Side-chain substitutions in a minibinder against a DUF1413 protein

The target was a DUF1413 domain-containing protein from Bacillota, and the sequence used may represent one domain of it. The binding site was a largely helical surface that combined hydrophobic and small polar side chains and ended in a loop bearing a glutamate.

Target sequence: MKVNVDTSLNDLFNIATTTLQDVDQGEEFIVKDLFRGVEWKRIAKGNRTKLGSMFFAFANGEGNELIQPLGKTPQNQQIYKKL

Starting sequence of the 71-residue minibinder: QYITKEEIATIRRVFASSEILTIIANAFFGSGKGKYDMEKFMELLRMYRSETDDKDELRLLDEVLAFLESR

The predicted pose of the binder on its target:
Amino acid sequence: MKVNVDTSLNDLFNIATTTLQDVDQGEEFIVKDLFRGVEWKRIAKGNRTKLGSMFFAFANGEGNELIQPLGKTPQNQQIYKKL
Amino acid sequence: QYITKEEIATIRRVFASSEILTIIANAFFGSGKGKYDMEKFMELLRMYRSETDDKDELRLLDEVLAFLESR
């Protein structure tokens, strides 16, 4: 699925969680890492923020056995560990 | 300490009029078959509440927070 400025939050979340299947156990990442560099740039800034909130919600809820929130980067980006 | 299935249904119903809050609830609860820590959910809602200035979102968030705080 092509990521562009019009891609819905739900589709962005599904793209991210699909990519997460290919992240190895023990790898650390931020949500941006689950997208190609050019894809991330296409996502509207407001949607990047909301996607971050969705991913944090997932990590603390349904996804709590899949990923673990760690600290944040100096740029205030939430770090996760694949479990 | 866990959010019950009945409470999840209530939360989803309250959030149903907001696309963003529905998406957040779906991300947290998924299938609704797991165990969902109430304090983590309330902390998540309070954090999002501090980030939004949307009056409808604030109203819905306050309703769910009050609902969970009253139990």

All structures and binding effects described here were inferred by computation, and none was measured.

The binder initially met the target mainly through its second and third helices. On helix 2, Ile20 lay against target Lys50, Ile23 against Met54, and Ala27 against Met54 and Phe58. Binder Phe28 covered target Ala57, Asn60 and Gly61, while its backbone hydrogen-bonded to that of Glu62. Tyr36, in a binder loop, also hydrogen-bonded to Glu62. On helix 3, Leu44 met target Ala57 and Met47 met Phe56. Each candidate was made from, and compared with, the best design up to that point, called the parent sequence.

The first candidate, I23V, was a better predicted binder. Both isoleucine and valine rested against target Met54 from helix 2. Valine keeps the branched, hydrophobic character with one less carbon and may have fitted more easily, although the unchanged contact left the reason open. Val23 entered the parent sequence.

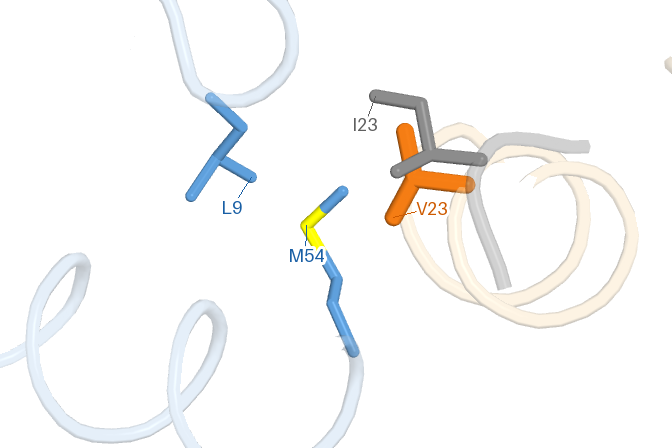
The I23V substitution is shown with target Leu9 and Met54, with the old side chain in gray, the new one in orange and target residues in blue. The close-ups each come from a single predicted structure, whose polar contacts are dashed; some don't hold up in repeat predictions, and the text doesn't count them.

M47Y, on helix 3, had a negative predicted effect. The flexible methionine had lain against target Phe56, whereas tyrosine gave up that contact and only grazed target Lys72. A new hydrogen bond from binder Tyr48 to the backbone of target Ser53 apparently did not make up for the lost hydrophobic packing. Met47 stayed.

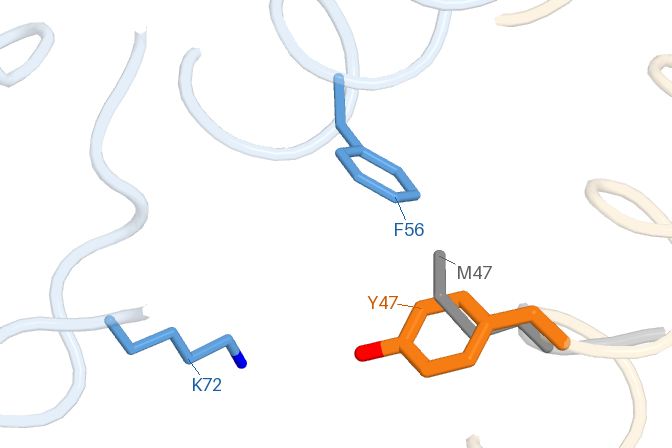
M47Y is shown beside target Phe56 and Lys72.

With F28W, the design became a much poorer predicted binder. Phenylalanine had covered target Ala57, Asn60 and Gly61, where the target helix gives way to a loop. The tryptophan variant could not be placed reliably on the target, so its contacts were unknown. The larger ring system may have been hard to accommodate, and Phe28 was kept.

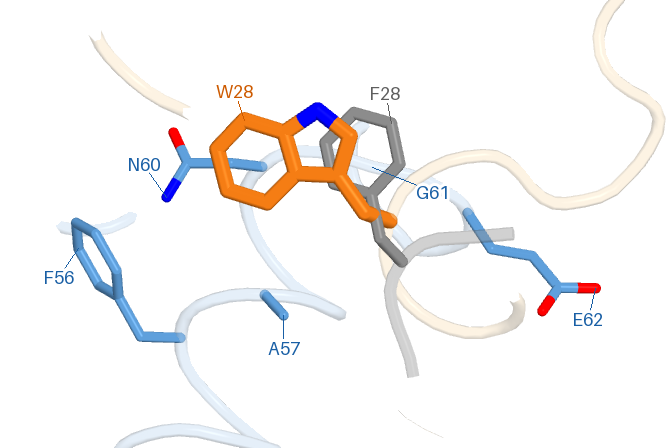
F28W is shown with target Phe56, Ala57, Asn60, Gly61 and Glu62.

The predicted effect of L44V was large and positive. In the parent sequence, this helix 3 leucine contacted target Phe56 and Ala57; valine kept both and added Asn60. Other binder residues also engaged: Lys40 met target Asn60, Glu43 met Phe56, and Glu51 hydrogen-bonded to Ser53. Gains spread along the helix suggested that the shorter side chain let it settle closer to the target. Val44 was carried forward with Val23.

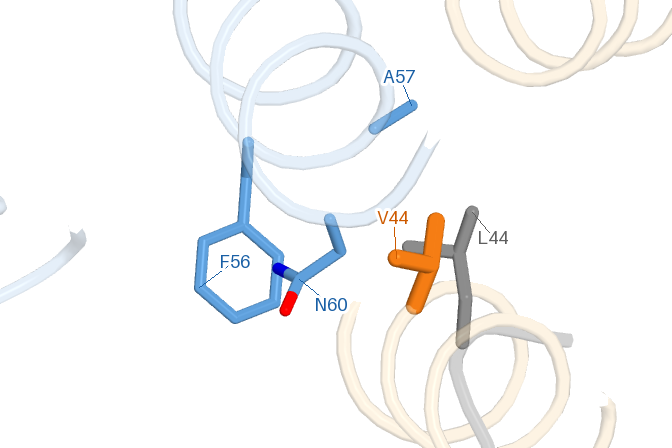
L44V is shown against target Phe56, Ala57 and Asn60.

S31D left predicted binding about the same. This binder loop serine had made only glancing contact with target Glu62, and aspartate placed a negative charge near that acidic side chain. Like charges repel, but solvent exposure or loop flexibility may have softened the cost. The substitution was not adopted.

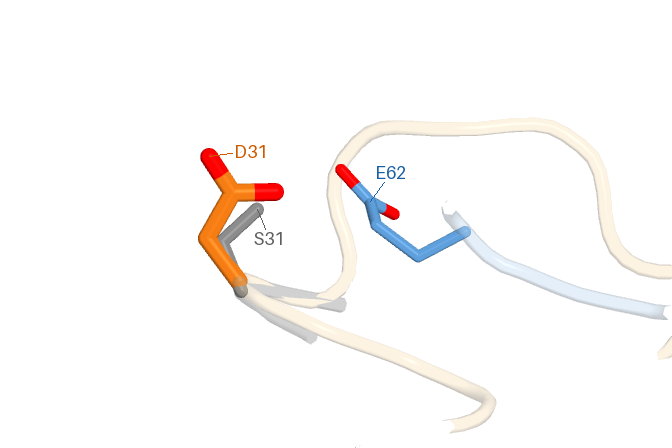
S31D is shown near target Glu62.

The candidate F28Y+K40Y was a much poorer predicted binder. Tyr28 preserved the contacts of phenylalanine, including the backbone hydrogen bond with target Glu62. On helix 3, Tyr40 scarcely reached target Asn60, against which lysine had rested, and binder Glu43 lost target Phe56. The visible losses were thus near position 40, but the penalty could not be assigned to either substitution alone. Neither was kept.

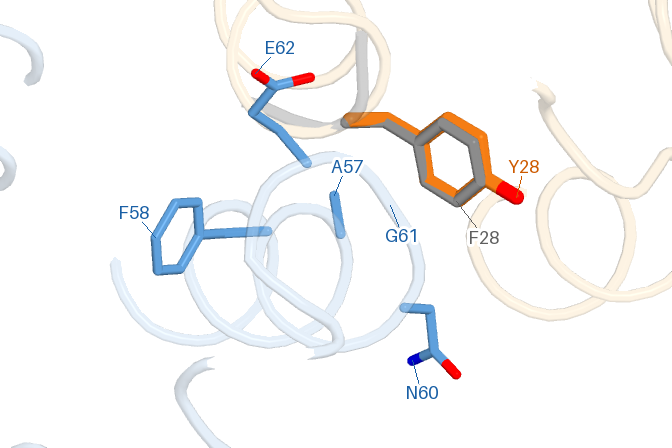
F28Y is shown with target Ala57, Phe58, Asn60, Gly61 and Glu62.

A27M had an essentially neutral predicted effect. In the parent sequence, this helix 2 alanine faced a hydrophobic patch made of target Phe13, Met54 and Phe58. Methionine kept those partners and reached Ala57, while binder Met47 gained target Ser53 and binder Glu51 gained Thr49. There seemed to be room for a longer nonpolar side chain, but the added contacts brought no clear advantage. Ala27 remained.

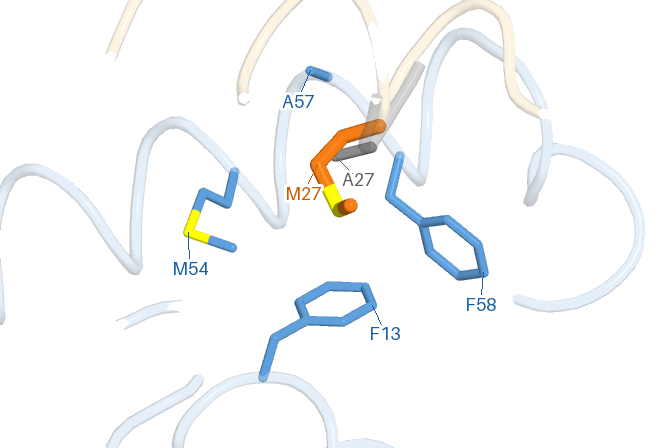
A27M is shown among target Phe13, Met54, Ala57 and Phe58.

Predicted binding hardly changed with A27L+F28Y. Leu27 retained the partners of alanine and added target Ala57 and a backbone hydrogen bond with Glu62, while Tyr28 gave up Ala57 but kept its other contacts. Binder Ile20 gained target Met54, binder Tyr48 gained Lys50 and Ser53, and binder Lys40 lost Asn60. Tyrosine at position 28 was therefore tolerable in at least this combination, although opposing effects could have cancelled. The parent sequence was unchanged.

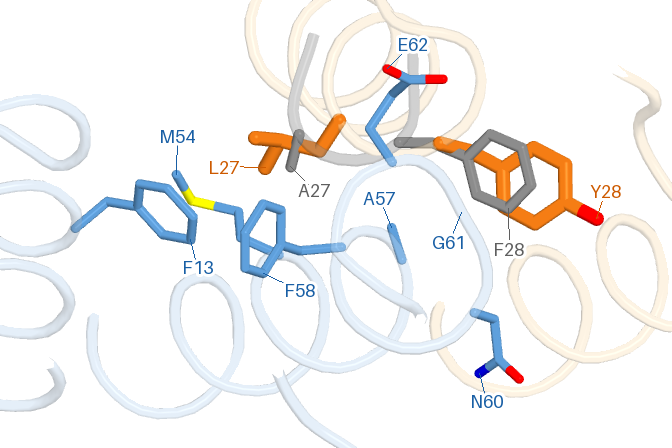
A27L+F28Y is shown with target Phe13, Met54, Ala57, Phe58, Asn60, Gly61 and Glu62.

F29Y gave a poorer predicted binder. Either ring at this helix 2 position only brushed target Glu62, but with tyrosine present, binder Ala27 lost contact with target Phe58. The added hydroxyl may have acted indirectly, altering how the helix sat on the hydrophobic patch in this background. Phe29 was retained.

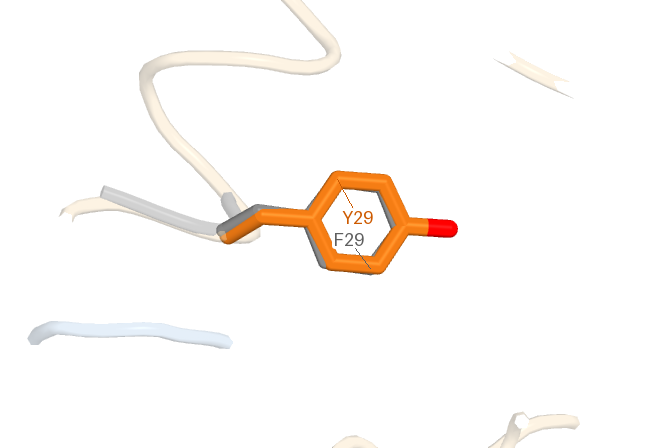
F29Y is shown with no target residue close enough to be drawn.

E51H made little difference to predicted binding. The helix 3 glutamate had hydrogen-bonded to target Ser53, and histidine found no lasting partner on the target. That bond apparently contributed little, as often happens when water can satisfy the same polar groups. Glu51 stayed.

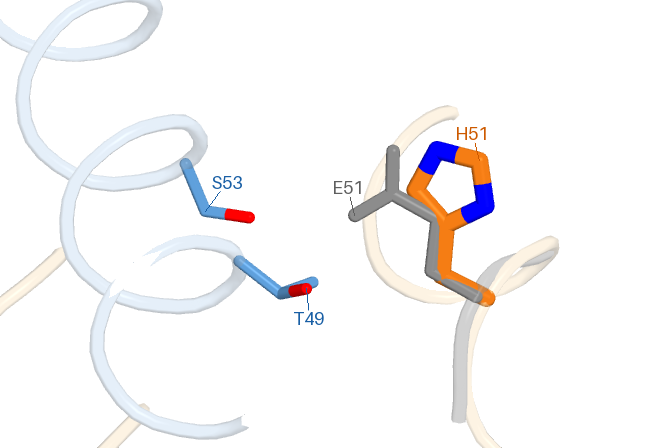
E51H is shown beside target Thr49 and Ser53.

The candidate Y48N was about level with the parent sequence in predicted binding. Both tyrosine and asparagine lay at the limit of contact with target Ser53. In this background the aromatic ring on helix 3 seemed to supply little to the interface, which would explain why it could be spared. The substitution was not carried forward.

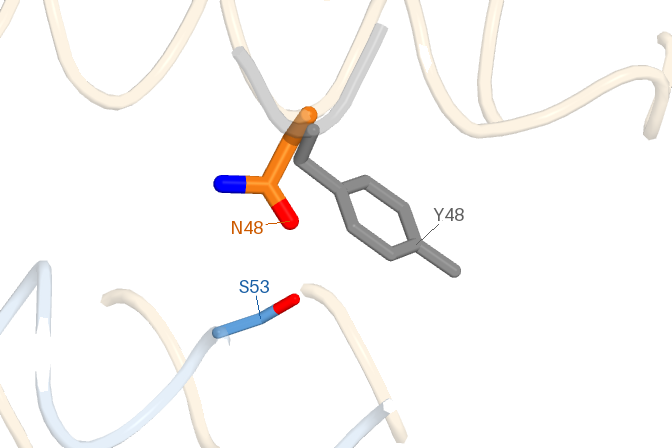
Y48N is shown near target Ser53.

For E51R, the predicted effect was negligible. Arginine kept the hydrogen bond to target Ser53, while bringing a positive charge close to target Lys72. Since glutamate, histidine and arginine fared alike, binder position 51 appeared fairly indifferent to charge. The parent sequence kept its glutamate.

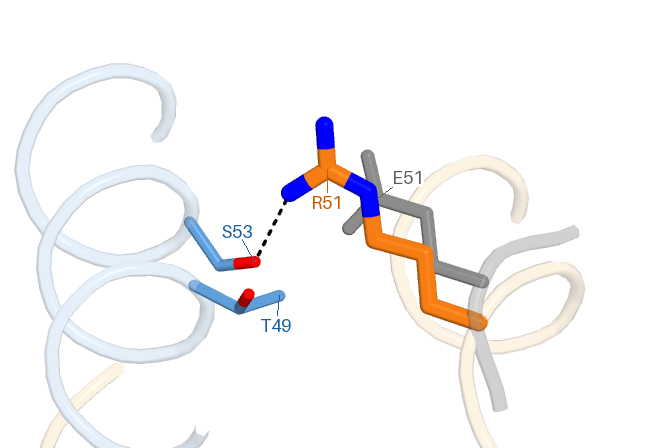
E51R is shown with target Thr49 and Ser53.

K40I had a negative predicted effect. Isoleucine still rested on target Asn60, and binder Tyr48 gained Ser53, but binder Glu43 lost target Phe56, as it had in the candidate containing K40Y. Lysine offers a flexible carbon chain with a charged tip that can remain in water, which may have suited this polar edge and preserved the seating of helix 3. Lys40 was kept.

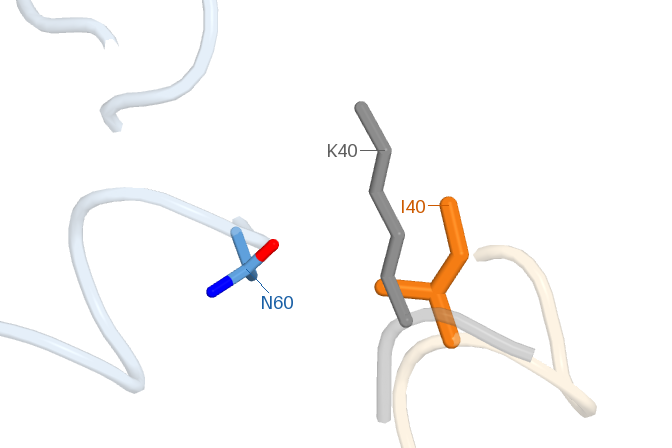
K40I is shown against target Asn60.

F28D produced a much poorer predicted binder. Aspartate lost the ring's packing on target Ala57, Asn60 and Gly61 and the backbone hydrogen bond, leaving only a faint contact with Glu62. The binder shifted: its Ile20 left target Lys50, and its Ala27 left Phe13 and Met54. In the new pose, binder Glu19 formed a salt bridge with target Lys50, Val23 met Ser53 and Asn26 met Phe13. A short, charged side chain presumably could not replace a broad nonpolar face, especially beside an acidic loop. Phe28 remained.

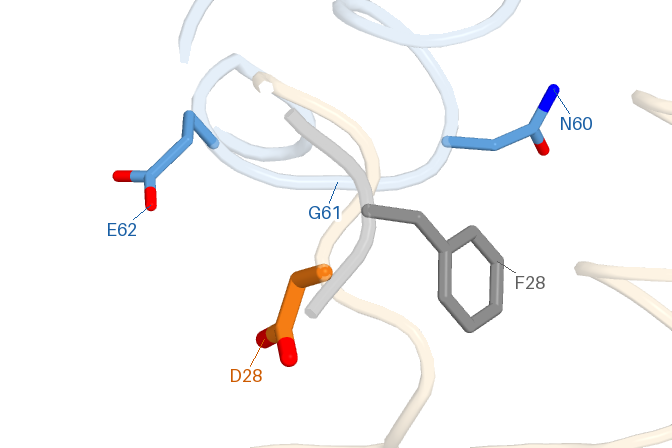
F28D is shown with target Asn60, Gly61 and Glu62, with the old binder laid onto the new pose.

The predicted effect of G30N was negative. Glycine in this binder loop had hardly reached target Glu62, whereas asparagine lay against it, as did binder Tyr36. These gains did not explain the result. One possibility was that the loop preferred backbone angles most accessible to glycine. Gly30 stayed.

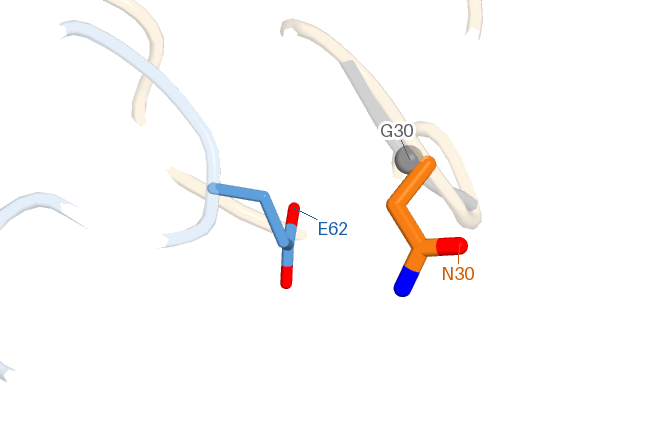
G30N is shown beside target Glu62.

V23L+M47Y was a better predicted binder. Leu23 kept the contact that valine had made with target Met54 and extended to Leu9. Tyr47 held on to methionine's partner, target Phe56, and added Ser53. Binder Ile20 and Ile24 also gained target Met54, and binder Tyr48 gained Ser53.

M47Y alone had lost Phe56 and been unfavorable, so its behavior appeared to depend on its surroundings. Both Leu23 and Val44 were new since that candidate, and either might have helped the tyrosine ring meet Phe56. The gain could only be credited to the pair of substitutions, and both entered the parent sequence.

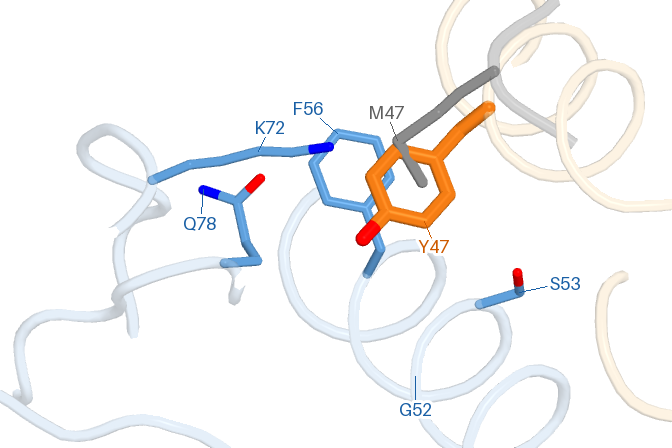
M47Y is shown with target Gly52, Ser53, Phe56, Lys72 and Gln78.

F29Y+E51D left predicted binding roughly unchanged. Binder position 29 still only skimmed target Glu62, and Asp51 rested on target Thr49 as Glu51 did in the new parent sequence. Binder Ala27 again lost target Phe58, this time without an overall penalty. Either E51D or the changed background could have accounted for the difference from F29Y alone. Neither substitution was adopted.

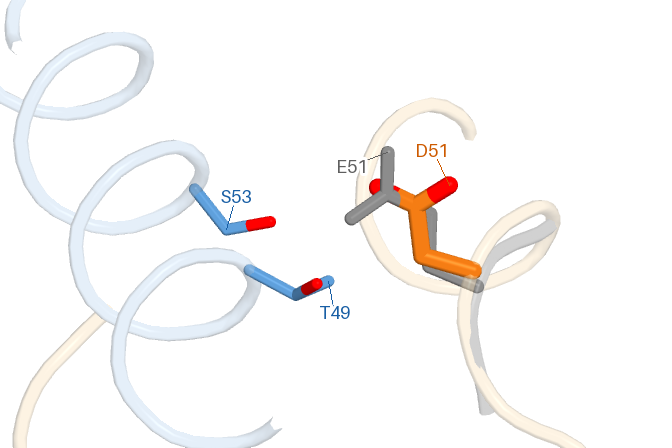
E51D is shown near target Thr49 and Ser53.

S31N was neutral in its predicted effect. The binder loop serine had made marginal contact with target Glu62, and asparagine made no persistent contact with the target. Together with S31D, this suggested that the interface depended little on this side chain. Ser31 was kept.

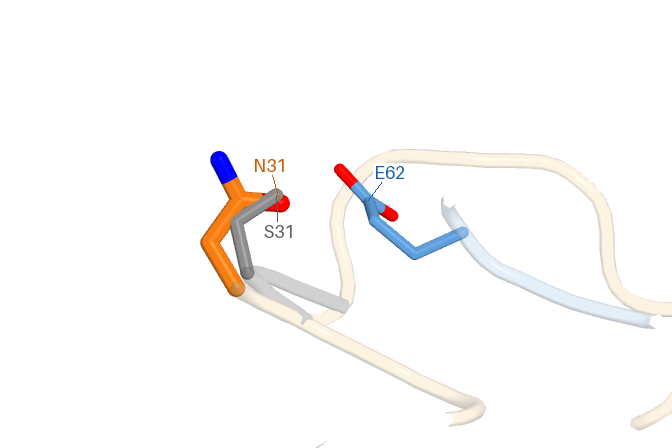
S31N is shown with target Glu62.

The best design overall was the V23L+M47Y candidate, which differed from the starting sequence by I23L+L44V+M47Y. It was a much better predicted binder than the start, and its interface was modelled with confidence.

Its sequence was: QYITKEEIATIRRVFASSEILTLIANAFFGSGKGKYDMEKFMEVLRYYRSETDDKDELRLLDEVLAFLESR

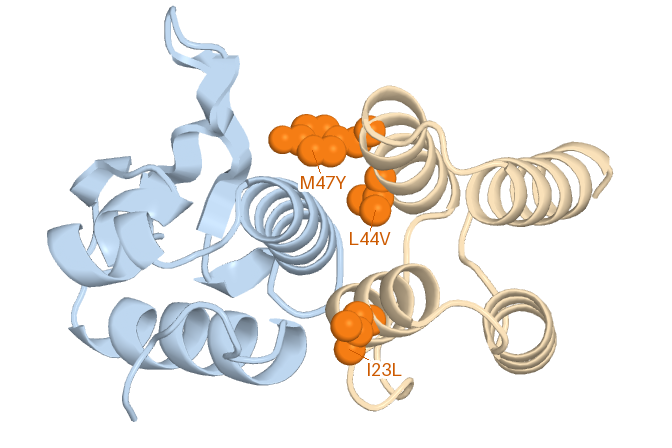
The whole final complex is shown with the target in pale blue, the binder in pale orange and the side chains that differ from the start as orange spheres.

Taken together, the predictions favored a binder that laid two helices closely against the target with mostly nonpolar side chains. On helix 2, the aliphatic Ile20, Leu23, Ile24 and Ala27 gathered around target Met54, with Leu23 reaching Leu9 and Ala27 facing Phe13 and Phe58. Alanine was sufficient at position 27. Phenylalanine was favored at binder position 28, over target Ala57, Asn60 and Gly61. Tryptophan and aspartate were strongly disfavored there, and tyrosine was tolerated in only one of its two pairings.

On helix 3, the predictions favored a compact valine at position 44, facing target Phe56, Ala57 and Asn60. Position 47 did best with a side chain that stayed against target Phe56, which tyrosine did in the company of Leu23 and Val44. Around this core, they favored keeping the binder's Gly30 and Phe29, and Lys40 over a bulky or branched hydrophobic residue, while positions 31, 48 and 51 accepted the polar replacements tried. Adding bulk or contacts for their own sake was not reliably rewarded, and predicted binding seemed to depend more on whether each side chain let its neighbors fit the target.